The target is a quercetin dioxygenase-like cupin family protein from Williamsia, possibly a single domain of it. The site consists mostly of loops, with a few strand residues, and mixes small nonpolar side chains with polar and charged ones.

Target sequence: MHIVRSSIDTAKGPKDWFTGDVYIDAVAAAPAPSRVSANLVHFMPGARTHWHRHALSQSVFVTEGVGLCQRRGGPVEVIRPGDRVLFEANEEHWHGAAPTRLMVHLAINEADDDNAAVEWLSPVTDDEYNQA

Starting nanobody sequence: QVQLQESGGGSVQAGGSLKLSCAASGRTYSINAMGWFRQAPGQDREFVATIRINGGTKYADSVKGRFTISRDNAKNTGYLQMNSLKPEDTAVYYCAASIIDGGSSEGFYQYWGQGTQVTVSS

This is the structural model for those sequences.
């Protein structure tokens, strides 16, 4: 048993993954054979992921604020605290905060047999984002 | 809160081998990934390799098959085994640590070492 007291450092989300200001607290990462990772992701208003996909699924549980998400070819959907979103394997998608509200969610990812979890794609443009 | 110190650099003839070490100190239990980057004179710093706490690895295409990244979690130390070295591998090699995840971009890493010189003579 190892207790990690409150996250000792918060990471700023890199611009390769995010548009706008995003802050990440690590929740879980374990050595092999575990492949699960989890992060608490804080999106400032208007901030969002780039388009991305997972080799396996990603689960997102909204804890605070108002979020947006979209699968490639689908509509932009609003997500609120208590909502859970399952992004399916290889499904291109994005998620982030609404224009005037922050959003916080727990993200749970599983790495595949090559220990890869995420393929990051292009940024979500303002035109794509504002179609909500 | 994490300090990194590289060692094991030096000079070697082309075709030779070197092993770099990166000793981590401080809040080392927060390290989810360790990576290596390099910078040759007059060039931008480029990604070499990364290893996640779960053992997952990624390599730059230019070093794949020649370099092997590893880590010893008990010693809080990462390693880069460099085989079949070429003159174009000459650079300052930097160790980096991430508290969230490892990737090929510098932006994934919050902590950096001071660098160690590797020189490969033809």
């Amino acid at each position: 048993m190892h207790i990690v007291r409150s996250s000792i450092d918060t990471a700023k989300g890199p611009k390769d993954w995010f548009t706008g200001d995003v802050y990440i607290d690590a929740v879980a990462a374990a050595p092999a054979p575990s492949r699960v990772s989890a992060n608490l992701v804080h999106f400032m208003p208007g901030a969002r992921t780039h388009w991305h996909r997972h080799a396996l699924s990603q689960s997102v549980f909204v804890t605070e604020g108002v979020g947006l998400c979209q699968r490639r070819g689908g509509p932009v959907e609003v997500i609120r605290p208590g909502d859970r979103v399952l992004f399916e394997a290889n499904e291109e998608h994005w998620h982030g905060a609404a224009p005037t509200r922050l959003m916080v969610h727990l993200a749970i990812n599983e790495a595949d047999d090559d220990n890869a979890a995420v393929e990051w794609l292009s940024p979500v443009t303002d035109d794509e984002y504002n179609q909500a | 809160q994490v300090q990194l110190q590289e060692s094991g650099g030096g000079s070697v003839q082309a075709g030779g081998s070197l092993k770099l070490s990166c000793a981590a100190s401080g809040r080392t239990y927060s390290i989810n990934a360790m990576g290596w980057f390099r910078q040759a004179p007059g060039q931008d710093r480029e990604f070499v390799a990364t290893i996640r706490i779960n053992g997952g690895t990624k390599y730059a295409d230019s070093v794949k098959g020649r370099f092997t990244i590893s880590r010893d979690n008990a010693k809080n130390t990462g390693y880069l085994q460099m085989n079949s070295l070429k003159p174009e591998d000459t650079a300052v090699y930097y160790c980096a640590a991430s508290i969230i995840d490892g990737g090929s971009s510098e932006g994934f890493y919050q902590y950096w070492g001071q660098g160690t010189q590797v020189t490969v003579s033809s």

All structures and binding changes here are computed predictions, not laboratory measurements. Numbering is sequential along each chain and follows no antibody scheme.

Initially, the binder's CDR1 and CDR2 loops meet target Ala29 to Pro31, while CDR3 reaches target Asp9 to Ala11, Pro14, Asp16, Trp17 and Ile24. This design is the first running best.

## Round 1

Problem: Characterise the effect of binder mutation Arg27Phe, in CDR1.

Solution: Strongly unfavourable for predicted binding. Arginine grazes target Ile8 and Asp9, whereas the phenylalanine variant cannot be placed reliably. A positive charge near that aspartate may matter despite the light contact.

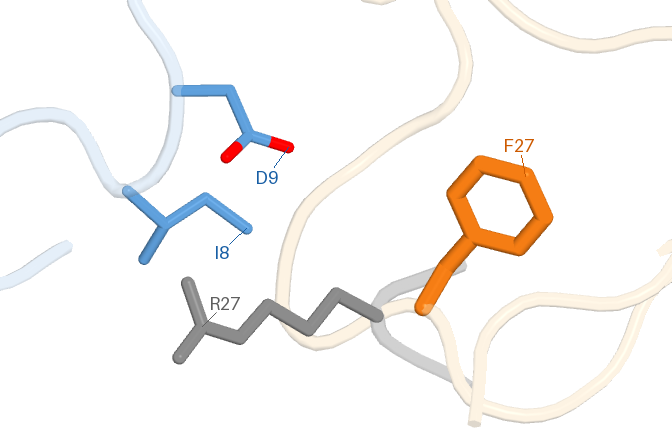
Arg27Phe near target Ile8 and Asp9, with the old side chain gray, the new one orange and target residues blue. These views use one predicted model apiece and draw its polar contacts as dashes; the description keeps to bonds found in a majority of the models.

## Round 2

Problem: Is the CDR2 variant Asn54Leu predicted to bind more strongly?

Solution: No, it is predicted to bind far more weakly. Asparagine brushes target Ala30 to Ala32, Ser34, Arg35, Ala111 and Asn115. Leucine yields no dependable complex, perhaps because this partly polar spot prefers a compact amide.

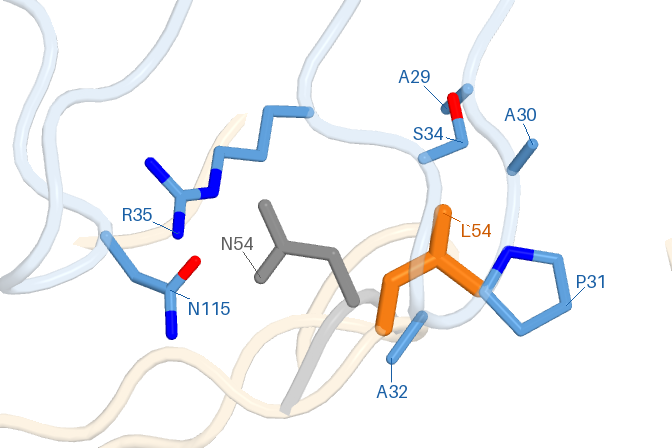
Asn54Leu near target Pro31, Ser34, Arg35 and Asn115.

## Round 3

Problem: How does the Asn54Ile variant stack up against the running best?

Solution: Far behind in predicted binding. Asparagine's light contacts give way to an uncertain docking. Isoleucine branches differently from leucine but fares similarly, suggesting that their shared lack of polarity is the trouble.

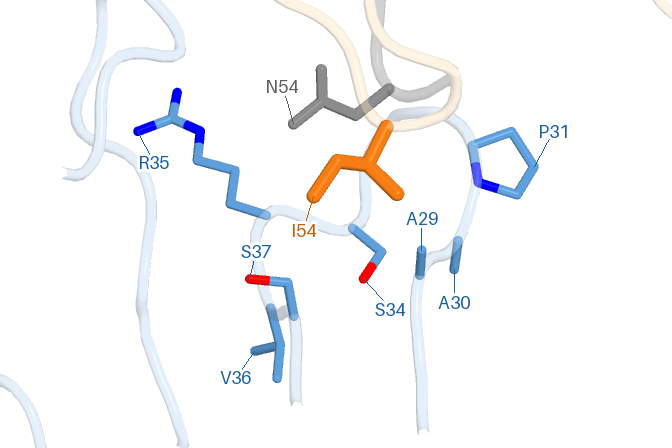
Asn54Ile near target Ala30, Pro31, Ser34 and Arg35.

## Round 4

Problem: State how Ser30Ala, in CDR1, alters the binder's interaction with the target.

Solution: The modelled interaction is essentially unaltered. Neither residue keeps a consistent hold on the target, so the hydroxyl seems dispensable. The starting design remains the running best.

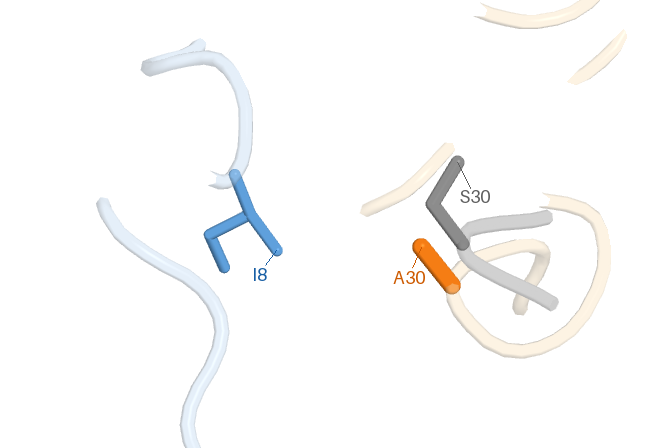
Ser30Ala with target Ile8.

## Round 5

Problem: Would Ile53Tyr with Asn54Met, both in CDR2, make the binder better?

Solution: Probably not; predicted binding is far worse. Binder Ile53 originally rests against target Ala29, Ala30 and Pro31, with Asn54 alongside, but the variant finds no convincing placement. Added bulk, the missing amide or both could be responsible.

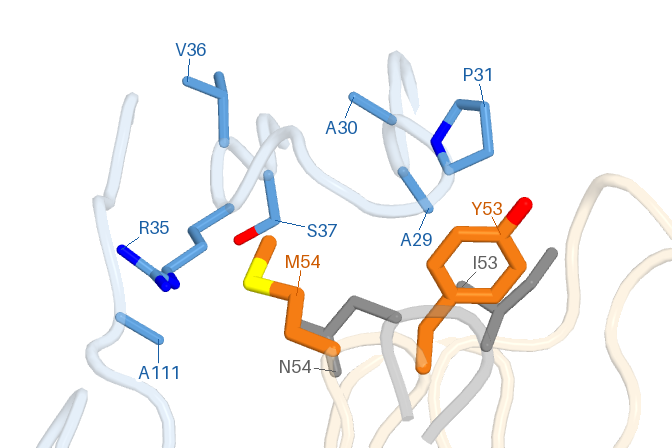
Ile53Tyr and Asn54Met near target Ala29 to Pro31 and Arg35.

## Round 6

Problem: Is Ile99Asn, in CDR3, likely to harm binding?

Solution: No, it is predicted to help, and becomes the running best. Isoleucine lies against target Asp9, Thr10 and Ala11; asparagine instead hydrogen-bonds to the Asp9 backbone. An accessible loop backbone plausibly suits an amide better than a hydrocarbon.

Elsewhere, binder Gln110 also bonds to that backbone, and binder Ile100 and Phe108 gain packing against target Ala26 and Phe18, respectively. Binder Ser105 loses its hydrogen bond to target Asp16.

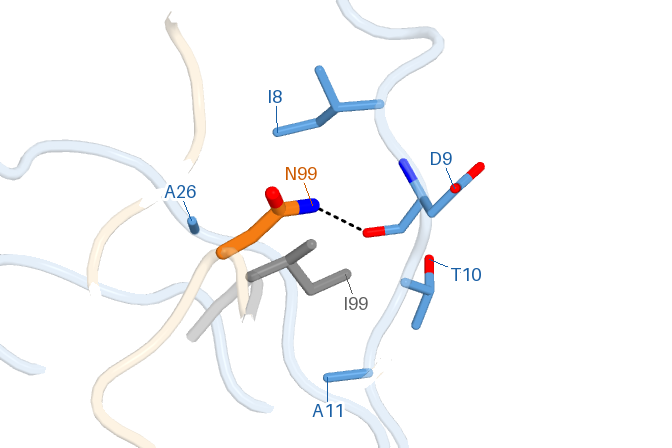
Ile99Asn near target Asp9, Thr10 and Ala11.

## Round 7

Problem: Characterise the combined effect of Ile53Val and Gly56Arg, in CDR2.

Solution: The predicted effect is very unfavourable. Beforehand, binder Ile53 covers target Ala29 to Pro31 and Gly56 has no lasting contact; afterwards, no reliable complex emerges. Valine may cover too little, or arginine may disturb the loop, but the pairing leaves the cause open.

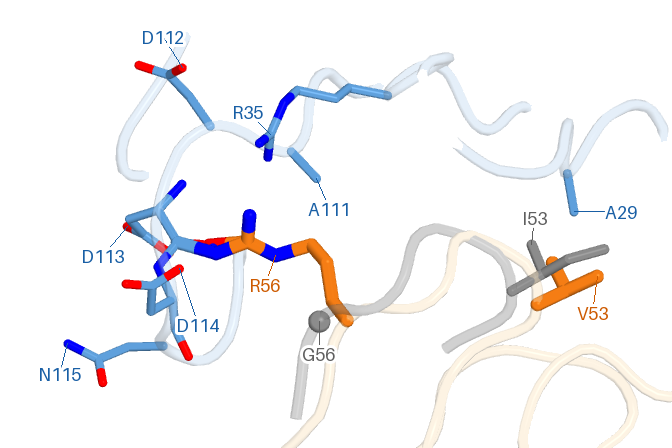
Ile53Val and Gly56Arg with target Ala29, Arg35 and Ala111 to Asn115.

## Round 8

Problem: Is the variant with Glu106Pro and Phe108His, in CDR3, predicted to bind more strongly?

Solution: Yes, stronger binding is predicted, and both mutations join Ile99Asn in the running best. Phenylalanine sits against target Pro14, Trp17 and Phe18. Histidine keeps the first two contacts and adds hydrogen bonds to target Asp16 and Trp17. Binder position 106 has no stable contact before or after.

Binder Ser105 regains its bond to target Asp16, binder Arg52 bonds to the backbone of target Asn115, and binder Gln110 loses its bond to target Asp9. A polar ring may suit this mixed patch, and proline may stiffen the loop, but neither mutation can be credited alone.

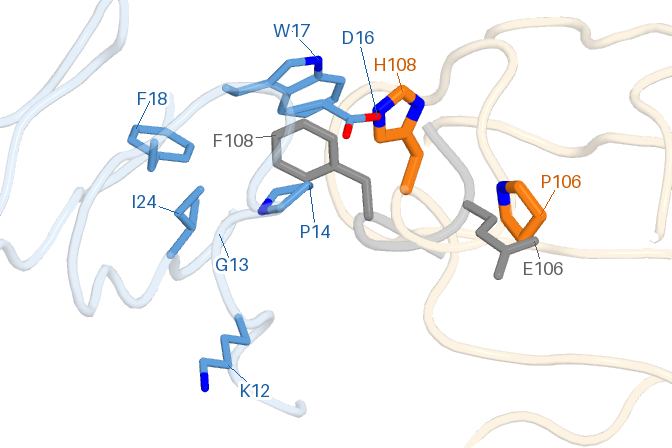
Glu106Pro and Phe108His with target Pro14, Asp16, Trp17 and Phe18.

## Round 9

Problem: How does Tyr29Thr in CDR1, with Gln110Trp in CDR3, stack up against the running best?

Solution: Far behind in computed binding. Tyrosine leans on target His2, while threonine only skims target Val4 and Ile8. Tryptophan keeps glutamine's contact with target Ala11 and adds Lys12. Binder Ser30 gains packing against target Ile8, but binder Ile53 loses target Ala30. Either mutation could cause the decline.

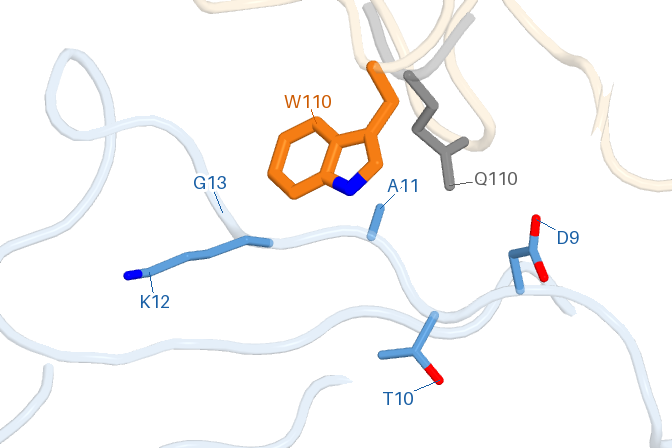
Gln110Trp near target Ala11 and Lys12.

## Round 10

Problem: State how Ile53Trp, in CDR2, alters the interaction.

Solution: The modelled interaction is greatly diminished. Isoleucine's fit against target Ala29 to Pro31 gives way to an uncertain placement. This single mutation shows that the position is sensitive, probably because the alanine and proline surface accommodates a large ring poorly.

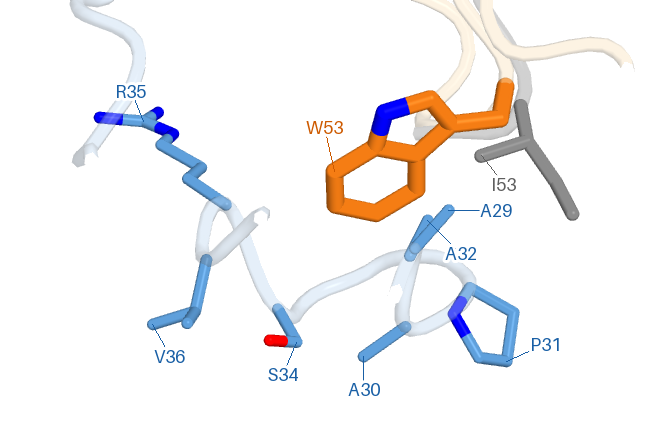
Ile53Trp near target Ala29, Ala30 and Pro31.

## Round 11

Problem: Would Asn54Tyr, in CDR2, make the binder better?

Solution: Probably not; expected binding is much worse. Asparagine lightly touches target Ala30 to Ala32, Ser34, Ala111 and Asn115, while tyrosine gives no trustworthy docking. Even with a hydroxyl, a bulkier, less polar residue seems a poor substitute.

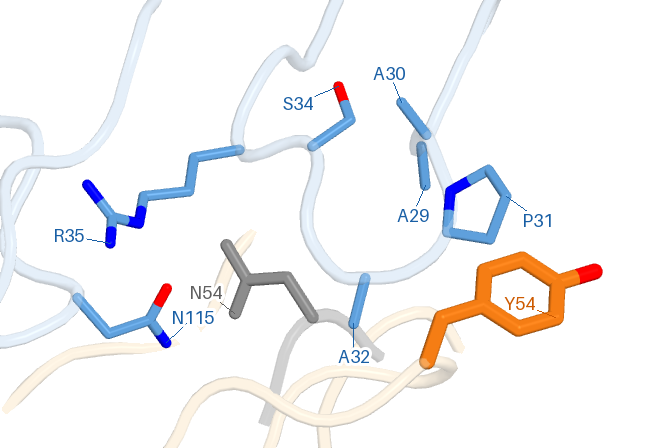
Asn54Tyr near target Pro31, Ser34 and Asn115.

## Round 12

Problem: Is Asn32Val, in CDR1, likely to harm binding?

Solution: Yes, it is predicted to be harmful and is dropped. Both residues sit against target Ala29, and binder Ile100 even gains contact with target Pro14. The contacts do not explain the loss.

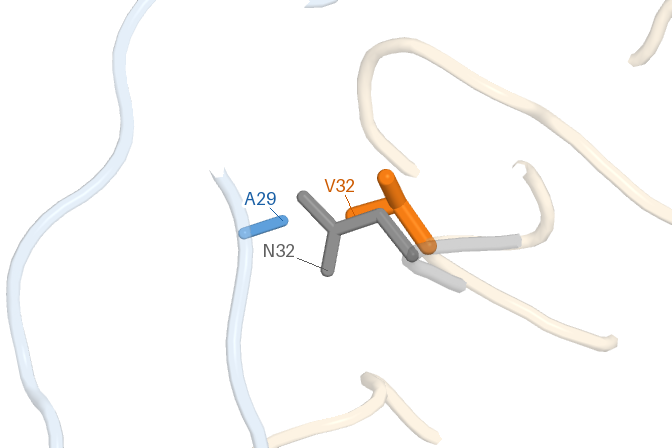
Asn32Val beside target Ala29.

## Round 13

Problem: Characterise the effect of Thr28Asn, in CDR1, on binding.

Solution: The prediction is favourable, and the mutation enters the running best. Threonine has no persistent contact, whereas asparagine just reaches target Val4 and Arg5. The longer polar side chain may extend the interface's edge, though such faint contacts explain little.

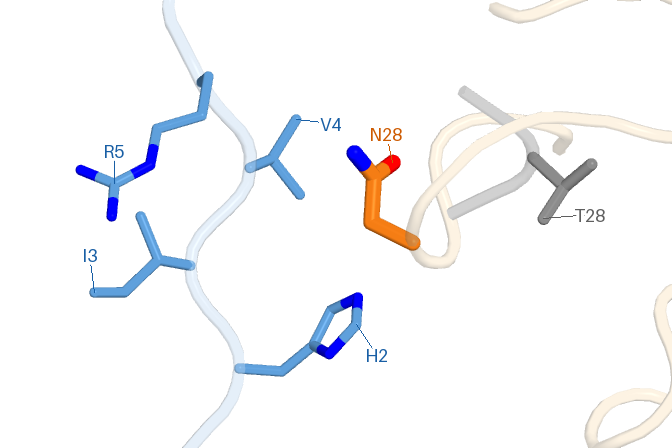
Thr28Asn near target Val4 and Arg5.

## Round 14

Problem: Is the CDR3 variant Ile100Trp predicted to bind more strongly?

Solution: No, much weaker binding is predicted. Tryptophan retains isoleucine's contacts with target Ala11 and Ile24 and adds Trp17. However, binder Asn99 and Tyr111 lose their hydrogen bonds to target Asp9, and Tyr111 also loses its packing there. The larger ring may push CDR3 out of position.

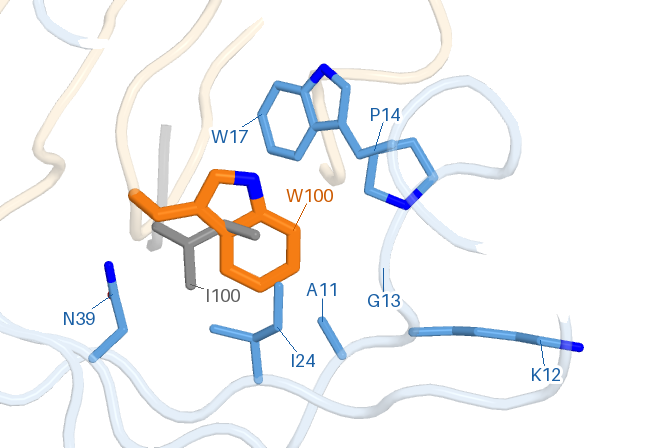
Ile100Trp near target Ala11, Trp17 and Ile24.

## Round 15

Problem: How does the CDR2 variant Arg52Leu stack up against the running best?

Solution: Roughly level in predicted binding, so it is not kept. Arginine hydrogen-bonds to the backbone of target Asn115, while leucine makes no regular contact. That bond apparently contributes little.

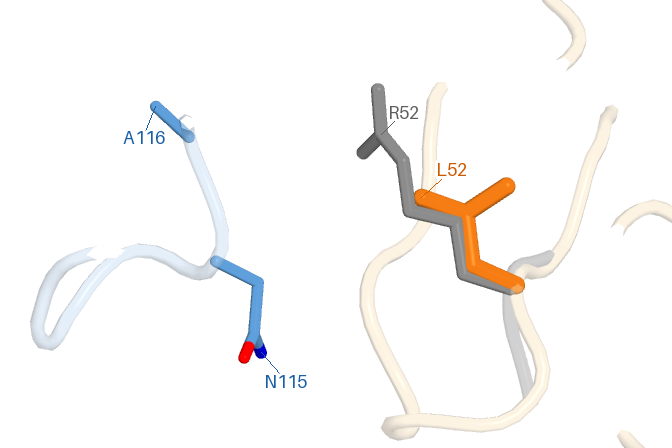
Arg52Leu with target Asn115 and Ala116.

## The overall best

The best design carries Thr28Asn, Ile99Asn, Glu106Pro and Phe108His. It is predicted to bind far better than the start, with moderate confidence in the modelled interface.

Final sequence: QVQLQESGGGSVQAGGSLKLSCAASGRNYSINAMGWFRQAPGQDREFVATIRINGGTKYADSVKGRFTISRDNAKNTGYLQMNSLKPEDTAVYYCAASNIDGGSSPGHYQYWGQGTQVTVSS

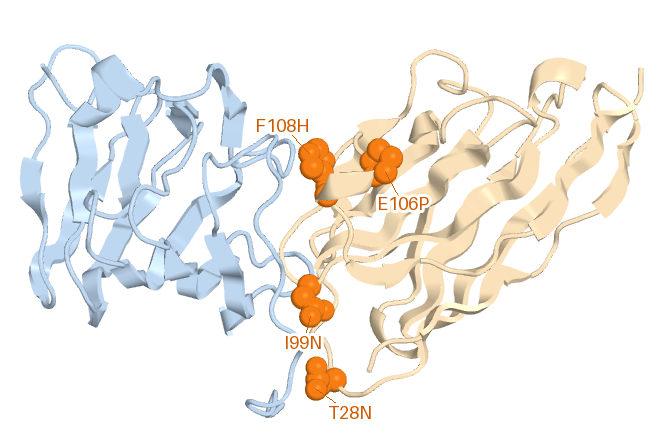
The final complex, with the target pale blue, the binder pale orange and side chains that differ from the start as orange spheres.

## What this target wants

In CDR3, the predictions favour hydrogen bonding combined with moderately sized packing groups. Target Asp9 takes an amide at binder position 99 against its backbone, plus a hydrogen bond from binder Tyr111. Target Ala11 and Ile24 suit isoleucine at binder position 100. Target Pro14, Asp16 and Trp17 suit the polar ring of binder His108, tested only together with Pro106.

In CDR2, they favour aliphatic Ile53 against target Ala29 to Pro31 and compact, polar Asn54, which in the final model packs against target Asn115 and forms a backbone hydrogen bond with it. In CDR1, they favour asparagine at 28 and keeping Arg27 and Asn32. Binder positions 30 and 52 each tolerate the one replacement tried.

The predictions argue against hydrophobic replacements for binder Arg27, Asn32 or Asn54, and against tryptophan at 53 or 100. Extra contact appears to be a poor trade when it costs the hydrogen bonds to target Asp9.